Substitutions in an antibody Fv directed at a PepSY domain-containing protein

Target, a PepSY domain-containing protein from Alphaproteobacteria: MTRILALALALALPATAFASSDDYGLTTERMTEIRTKLTAEGYEVRKIEMEDGMIEAYVLKDGQRLEIYLDAALNVVRTKVDD

Starting Fv, with heavy (H:) and light (L:) chains each numbered sequentially: VH: EVKLEESGGGLVQPGGSMKLSCVASGFTFSLYLMNWVRQSPEKGLDWVAEIRTKPNNYVTHYAESVKGRFTISRDDSKNSVYLQMNNLRPEDTGIYYCTPENDGLDYWGQGTLVTVSA VL: DVVMTQTPLSLPVSLGDQASISCRSSQSLNDKFANKNLHWFLQKPGQSPKLLIYKISNRASGVPERFSGSGSGTDFTLKISRVEAEDLGVYFCSQEGWDSITFGGGTKLEIK

Predicted complex (target, then binder):
Amino acid sequence: MTRILALALALALPATAFASSDDYGLTTERMTEIRTKLTAEGYEVRKIEMEDGMIEAYVLKDGQRLEIYLDAALNVVRTKVDD
Amino acid sequence: EVKLEESGGGLVQPGGSMKLSCVASGFTFSLYLMNWVRQSPEKGLDWVAEIRTKPNNYVTHYAESVKGRFTISRDDSKNSVYLQMNNLRPEDTGIYYCTPENDGLDYWGQGTLVTVSA
Amino acid sequence: DVVMTQTPLSLPVSLGDQASISCRSSQSLNDKFANKNLHWFLQKPGQSPKLLIYKISNRASGVPERFSGSGSGTDFTLKISRVEAEDLGVYFCSQEGWDSITFGGGTKLEIK
């Protein structure tokens, strides 16, 4: 759902239905997977994006604003406080 | 396809009450923070309230102009968000939209018109 | 509170002109979350707002390449390289913080 609008038209008509413009490697399915995983771990997910080749999630847990960095296998590589 | 359908607006006198509803489909509603945003000729687009998700205990936040008068709530089993509006004022007049928080406010319904007038 | 100031309030153009719309925040956004979440919307007459540009420079799905966004710090710009008749309407910027959202006052793009 989230980056569904990245289905932006490439310029070729035959590809418009399939010319989904993933937001730099994050499909709608991928982003839902990430949100579902992090929600199950007790995080409220605010945003997901790619930064420096990693998945970055802006989340809230126990009143704390966090940035979680995930690798392609969805392993947490780094967690930092978002100030 | 994401759809958001606001309803419950209408004409109301100052001091009155009204409850707005928004039904969502096409996405996993429970994963997303929901907002109410209103639009008037006088103030343009104006954020009203948010309600968080279950992991954050459905915490709510309000614009200062509506605190104490408006209450946002949600029912994840019905894919719905609500706005209870009490003690309405003429400056609350506007078109009210519900929007999920995503990569910006990327989905908007048609809105529901609230008119507060004597 | 962060105030978003848009200029100009009205922008008359001829078809094919370049148009440029400015959005300025009242304070430096030192919060990484807030700094990234600057968005642009177009509202055509009688319609709901539609997202054009998210996170400063990313075009939403279906948005033509003639639209581009840029900026950092307190200063952000939306550009339309060749205005077409379908581009007229009111453009809004927004900044999304952790606990609230702030909108600019709007810029009406008018065809001369």

All structures and effects on binding below were computed predictions, not measurements.

Round 1. The starting Fv, as template, received H:L33M, H:D106S, L:F33D and L:E96D. H:L33 had contacted target R46, H:D106 target L5, and L:F33 target R46, K47 and Y58, while L:E96 had formed a salt bridge with R46. Once these substitutions were in the sequence, predicted affinity was lower. In an altered pose, H:M33 still met R46, H:S106 grazed target S20, and L:D96 lost contact. L:D33 paired with target K80 but lay near the acidic E67 and D82. Trading aromatic packing for repulsion may have contributed, although no substitution was isolated.

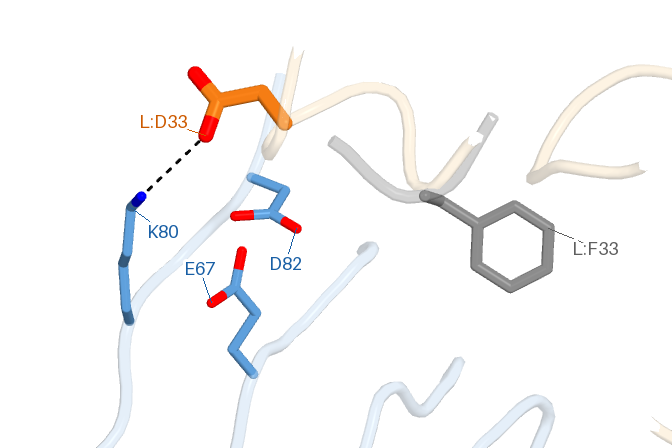
L:F33D with target E67, K80 and D82, the earlier binder overlaid on the new pose; in close-ups the old side chain is gray, the new one orange and target residues blue. The close-ups each come from a single predicted structure, whose polar contacts are dashed; the text goes by what most predictions agree on, which may be fewer bonds.

Round 2. H:F27M replaced a residue with no consistent target contact, and L:F33Y added a hydroxyl to the ring lying against target R46, K47 and Y58. Carrying both, the Fv was probably a weaker binder than the template. It could not be placed reliably on the target, so contacts offered no explanation.

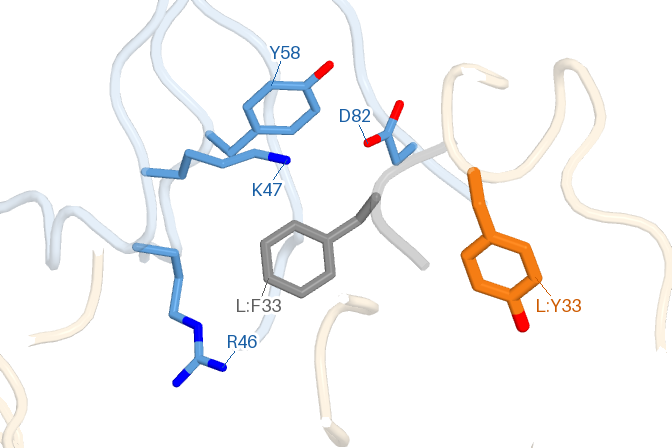
L:F33Y with target R46, K47, Y58 and D82.

Round 3. H:G104Q added a side chain at a CDR-H3 position that had made no lasting contact. Predicted binding went up relative to the template, and this variant replaced it. H:Q104 only brushed target L26, but the Fv settled differently: neighboring H:D103 gained packing with target M31, a salt bridge with R35 and a hydrogen bond to the I48 backbone. The benefit was probably indirect, through the conformation of the loop.

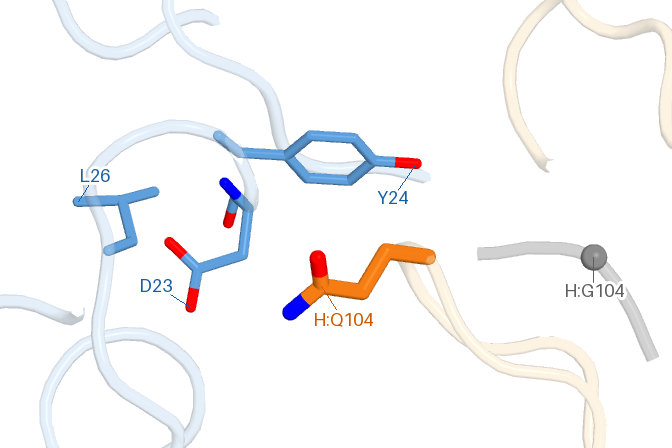
H:G104Q with target D23, Y24 and L26, the earlier binder overlaid on the new pose.

Round 4. L:N35L removed a CDR-L1 amide that had hydrogen-bonded to target E51, at a position whose backbone bonded to E49. With this substitution, modelled binding got worse. The leucine lay against target R46, K47 and Y58, while L:F33 lost its contacts with R46 and K47. It apparently gave up polar bonds only to compete for a surface the phenylalanine already covered.

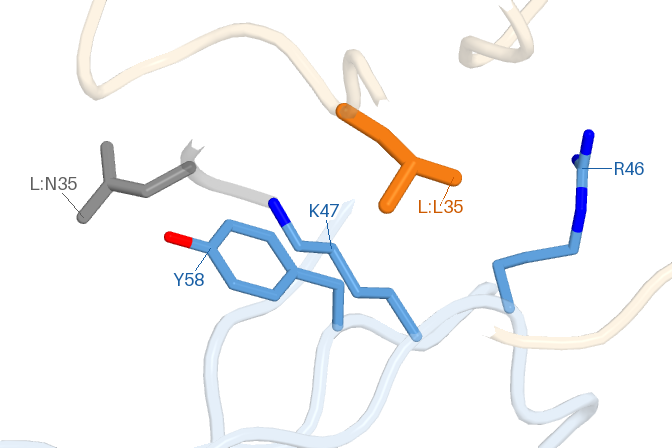
L:N35L with target R46, K47 and Y58, the earlier binder overlaid on the new pose.

Round 5. H:Y32D and H:E101V altered a CDR-H1 tyrosine resting against target R35 and a CDR-H3 glutamate paired with target R46. Predicted affinity was greatly diminished versus the template. H:D32 formed a salt bridge with R35, but H:V101 hardly reached either arginine, and backbone hydrogen bonds from H:L31 to R35 and H:T53 to target E44 disappeared. The new charge pair evidently could not make up for the combined losses.

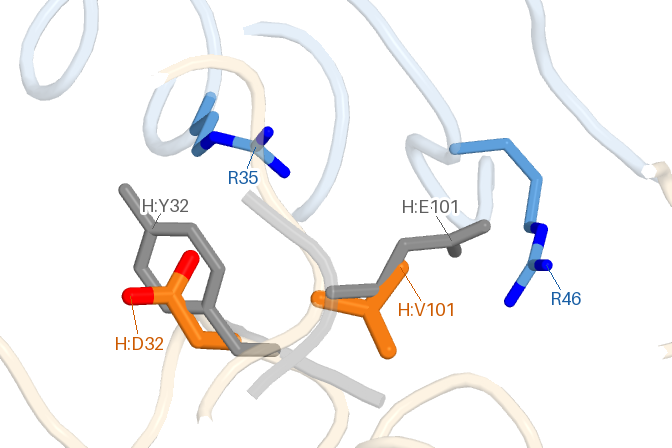
H:Y32D and H:E101V with target R35 and R46.

Round 6. H:Y32K replaced the same tyrosine beside target R35, and L:A34S changed an alanine touching target K47 and Y58. In terms of predicted binding, the pair was a large step backward. No dependable complex emerged. A lysine next to R35 might have been repelled, but its effect could not be separated from that of the serine.

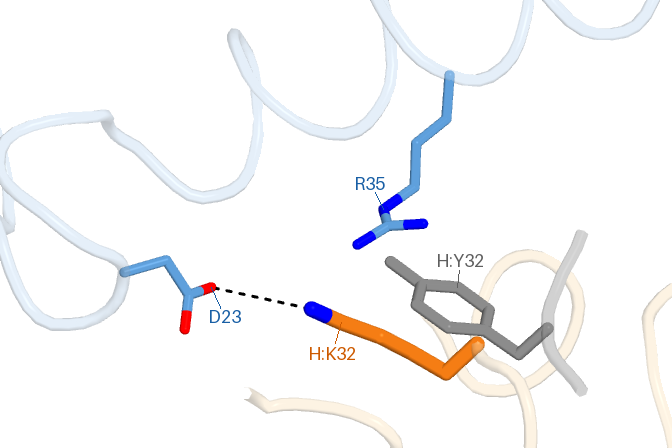
H:Y32K with target D23 and R35.

Round 7. L:W98L shrank a CDR-L3 residue that had spanned target R46, Y58, V59, L60 and R65 and made a backbone hydrogen bond to R46. Once leucine was in place, expected affinity was far lower, and the binding mode was uncertain. Leucine probably could not cover the stretch of strand surface occupied by the broad indole ring.

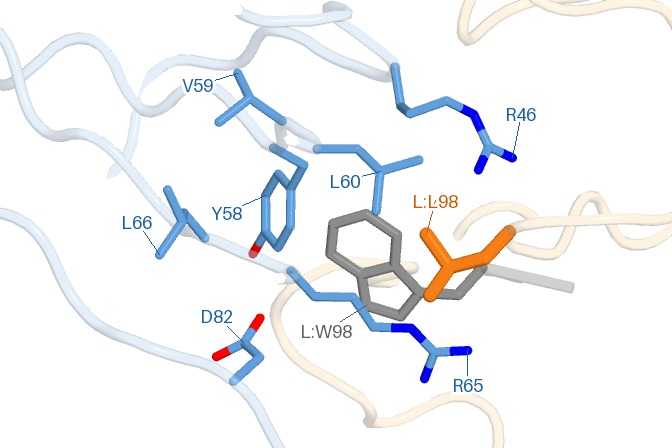
L:W98L overlaid on the earlier pose, with target R46, Y58, V59, L60 and R65.

Round 8. L:A34G removed the methyl group touching target K47 and Y58. Carrying it, the Fv probably bound about as well as the template, which was kept. Glycine made only glancing contact with K47, E49 and Y58, suggesting that the methyl had contributed little.

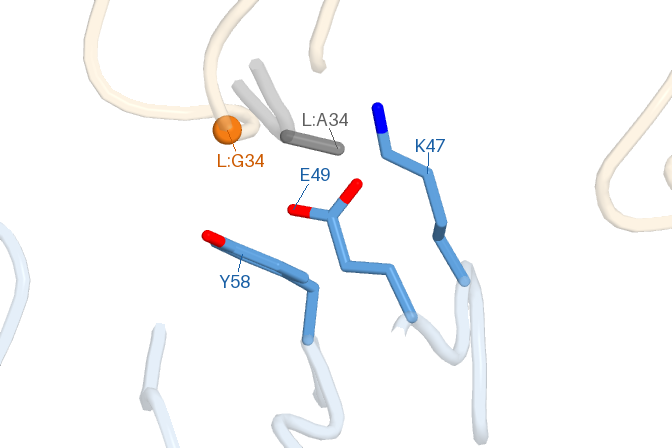
L:A34G with target K47, E49 and Y58.

Round 9. L:N37Q lengthened a CDR-L1 residue hydrogen-bonded to target K47, and L:G97Q added a side chain where the CDR-L3 backbone bonded to target R46. Predicted binding went down sharply. The Fv moved, both bonds were lost, and each glutamine merely skimmed the former partner. One or both positions may have lacked room for a longer residue.

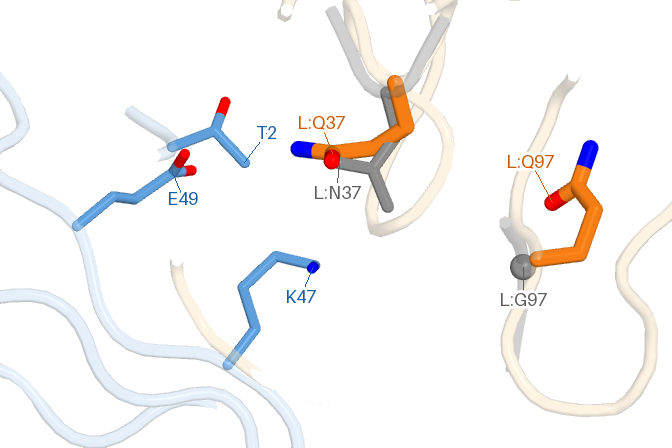
L:N37Q and L:G97Q with target T2, K47 and E49.

Round 10. H:L31S shortened a leucine lying against R35 and T39 of the target helix, and H:N56I replaced a CDR-H2 asparagine hydrogen-bonded to target E44. Here, modelled binding got much worse. In a changed pose, H:S31 retained R35, including the backbone bond, but lost T39. H:I56 contacted E44 and L60 without the hydrogen bond. Reduced helix coverage and a nonpolar group beside a carboxylate were both plausible causes.

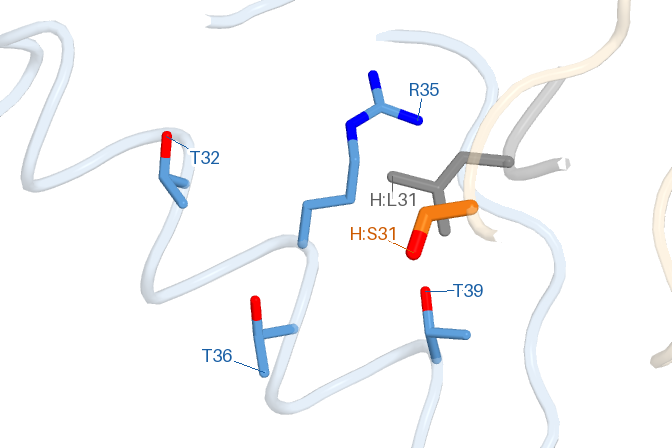
H:L31S with target T32, R35, T36 and T39.

Round 11. H:Q104D put an acid in place of the glutamine that brushed target L26. Predicted affinity was diminished versus the template. The aspartate found no regular partner, and the repositioned Fv lost the H:L31 backbone bond to target R35 and the H:P55 contact with E44. As in round 3, this position seemed to act through the overall fit, which glutamine supported better than glycine or aspartate.

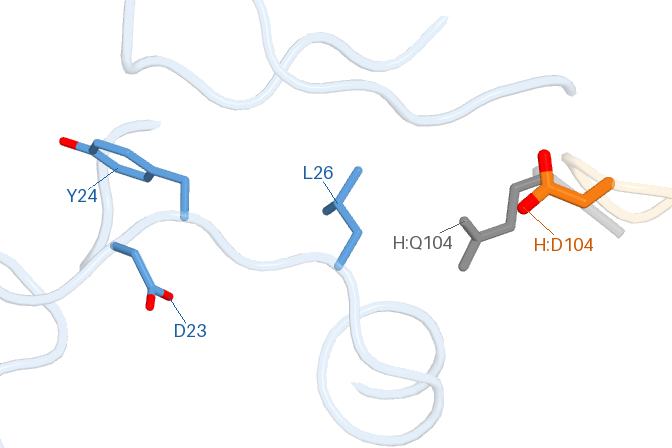
H:Q104D with target D23, Y24 and L26.

Round 12. H:R52I removed a CDR-H2 arginine that had paired with target E44 while lying near the similarly charged R46; H:Y107D changed a residue without persistent target contact. In terms of computed binding, this was a major setback, and no trustworthy pose was obtained. The branched isoleucine or the new acid might have disturbed a loop, so the result did not show that the salt bridge was needed.

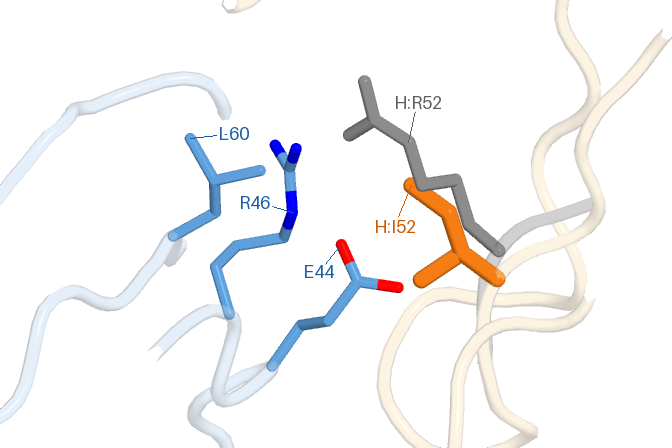
H:R52I overlaid on the earlier pose, with target E44, R46 and L60.

Round 13. L:A34Y enlarged the alanine against target K47 and Y58, and L:E96L removed a CDR-L3 salt bridge with K47. Once both were in the sequence, predicted affinity was essentially unchanged, and the template was retained. Neither new residue engaged the target consistently. As the Fv moved, L:K32 gained packing with target E67 and H:D103 lost M31 and R35. The contacts did not explain the even result, but neither original side chain appeared indispensable.

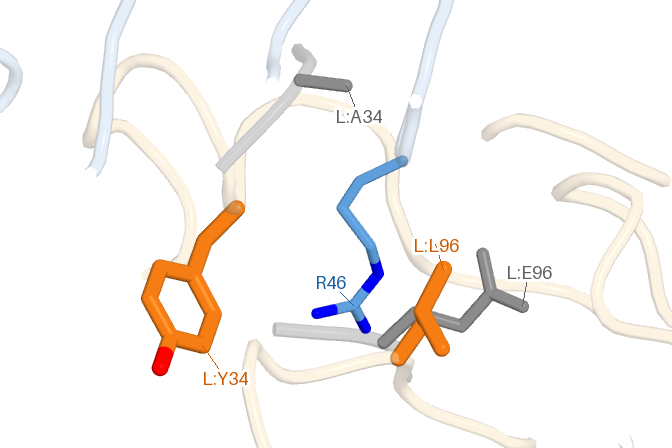
L:A34Y and L:E96L with target R46, the earlier binder overlaid on the new pose.

Round 14. H:Y32R, H:D103N, L:F33I and L:K55N were combined. H:Y32 had contacted target R35; H:D103, target M31, R35 and I48; and L:F33, target R46, K47 and Y58. L:K55 had paired with target E49. Carrying all four, the Fv was probably a far weaker binder than the template. In a different pose, H:R32 pressed against the positive R35, L:I33 lost contact, and both asparagines touched the target only lightly. Repulsion and lost aromatic packing were likely contributors, consistent with earlier rounds involving H:Y32 or L:F33.

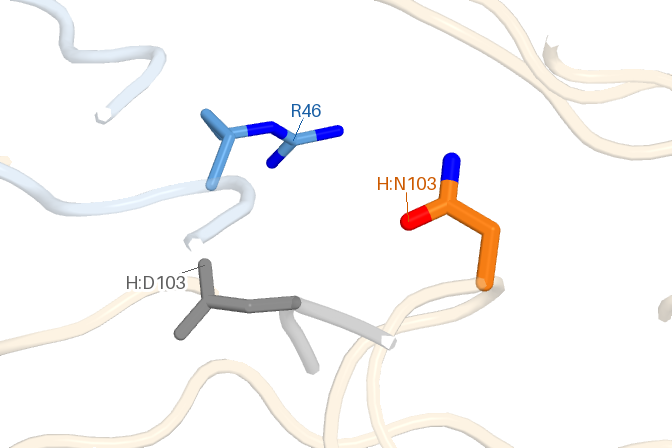
H:D103N with target R46, the earlier binder overlaid on the new pose.

Round 15. H:T28Q lengthened a CDR-H1 residue that grazed target T32, and L:K55Q neutralized the CDR-L2 lysine paired with target E49. Predicted binding went up, and the variant became the template. H:Q28 lightly touched T32 and T36, and L:Q55 hydrogen-bonded to E49. With the Fv repositioned, L:K36 gained a salt bridge to E49 and a hydrogen bond to target Y58. This exchange of lysines at E49 may have helped, though neither substitution was tested alone.

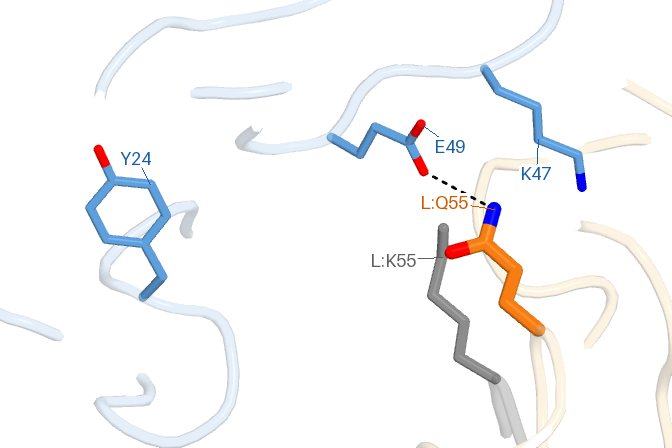
L:K55Q with target Y24, K47 and E49.

Round 16. L:K36I replaced that CDR-L1 lysine, which had bridged target E49, E51 and E56 and hydrogen-bonded to Y58. With this change, modelled binding got far worse. The Fv moved, the isoleucine lay against target R46 and K47 with a backbone bond to K47, and H:N56 lost its hydrogen bond to E44. Nonpolar contact was apparently a poor replacement for a positive charge amid clustered glutamates.

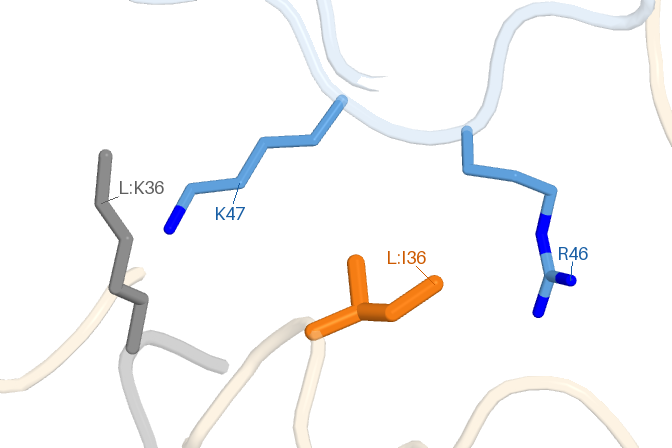
L:K36I with target R46 and K47, the earlier binder overlaid on the new pose.

Round 17. H:L33T, H:R52G, H:D103F and L:E96Q were introduced together. H:L33 had contacted target R46, and H:R52 had paired with E44 close to R46. H:D103 had engaged target M31, R35 and I48, and L:E96 had bridged R46 and K47. Predicted affinity was improved over the template, and all four were carried forward. In the new pose, H:F103 rested against M31 while the other three made only marginal contact. H:E50 gained a salt bridge with R46, and H:L31 packed against R35 and T36. Removing the arginine may have relieved repulsion and opened R46 to H:E50, and phenylalanine plausibly suited the methionine, but individual contributions were unresolved.

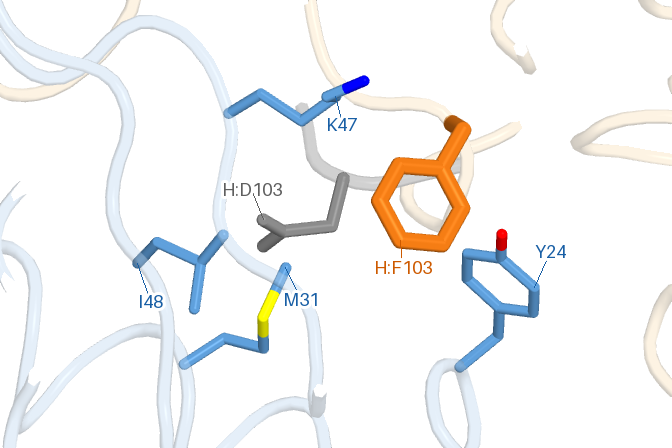
H:D103F with target Y24, M31, K47 and I48, the earlier binder overlaid on the new pose.

Round 18. H:E50N, H:T53R, H:P55R and L:D99M were combined. H:E50 and L:D99 had formed salt bridges with target R46 and R65, respectively. H:T53 had hydrogen-bonded to target E44, and H:P55 had fitted against T39, G42 and Y43. In terms of predicted binding, the set was a large step backward, and the complex could not be modelled with confidence. Removing two acids and crowding CDR-H2 with arginines probably mismatched this arginine-bearing surface.

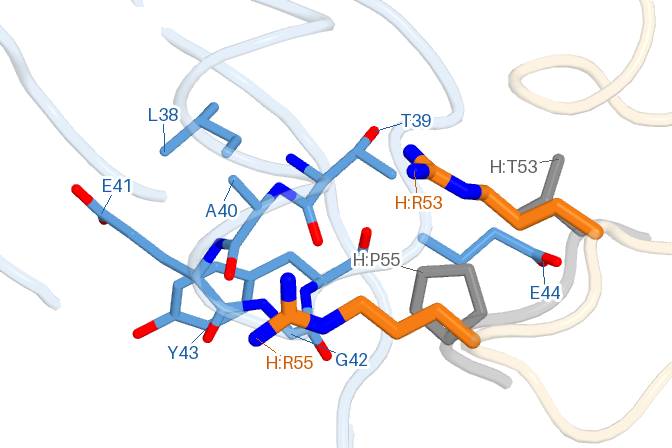
H:T53R and H:P55R overlaid on the earlier pose, with target T39, G42, Y43 and E44.

The best design was that of round 17, carrying H:T28Q, H:L33T, H:R52G, H:D103F, H:G104Q, L:K55Q and L:E96Q. Its interface was confidently modelled, and its predicted binding far exceeded that of the starting Fv.

Final sequence: VH: EVKLEESGGGLVQPGGSMKLSCVASGFQFSLYTMNWVRQSPEKGLDWVAEIGTKPNNYVTHYAESVKGRFTISRDDSKNSVYLQMNNLRPEDTGIYYCTPENFQLDYWGQGTLVTVSA VL: DVVMTQTPLSLPVSLGDQASISCRSSQSLNDKFANKNLHWFLQKPGQSPKLLIYQISNRASGVPERFSGSGSGTDFTLKISRVEAEDLGVYFCSQQGWDSITFGGGTKLEIK

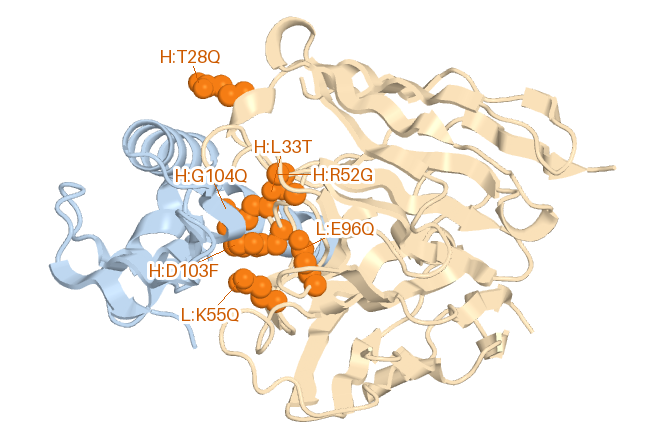
The final complex, with the target pale blue, the binder pale orange and side chains differing from the start as orange spheres.

Overall, the predictions favored aromatic and acidic residues around target R46. L:W98 covered R46, Y58, V59, L60 and R65, and L:F33 covered R46, K47 and Y58, while H:E50 and H:E101 paired with R46 and L:D99 with R65. The target's acidic strand residues suited lysine: L:K32 bridged E51, E56 and E67, and L:K36 mattered in round 16, although it was not among the final contacts. On the target helix, the predictions favored hydrophobic or aromatic side chains, with H:L31 against R35, T36 and T39, H:Y32 against R35 and H:F103 against M31. Compact residues at H:T53, H:P55 and H:N56 fitted around target E44, and glutamine was preferred at H:104.

The predictions disfavored shrinking L:W98, making L:N35 or L:K36 nonpolar, and placing an acid at H:104. Less certainly, because the substitutions came in groups, they argued against charge at H:32, replacing L:F33, and added bulk at L:N37, L:G97, H:T53 or H:P55. Salt bridges were not equally valuable, since those of H:R52, H:D103, L:K55 and L:E96 were all given up in variants predicted to bind better.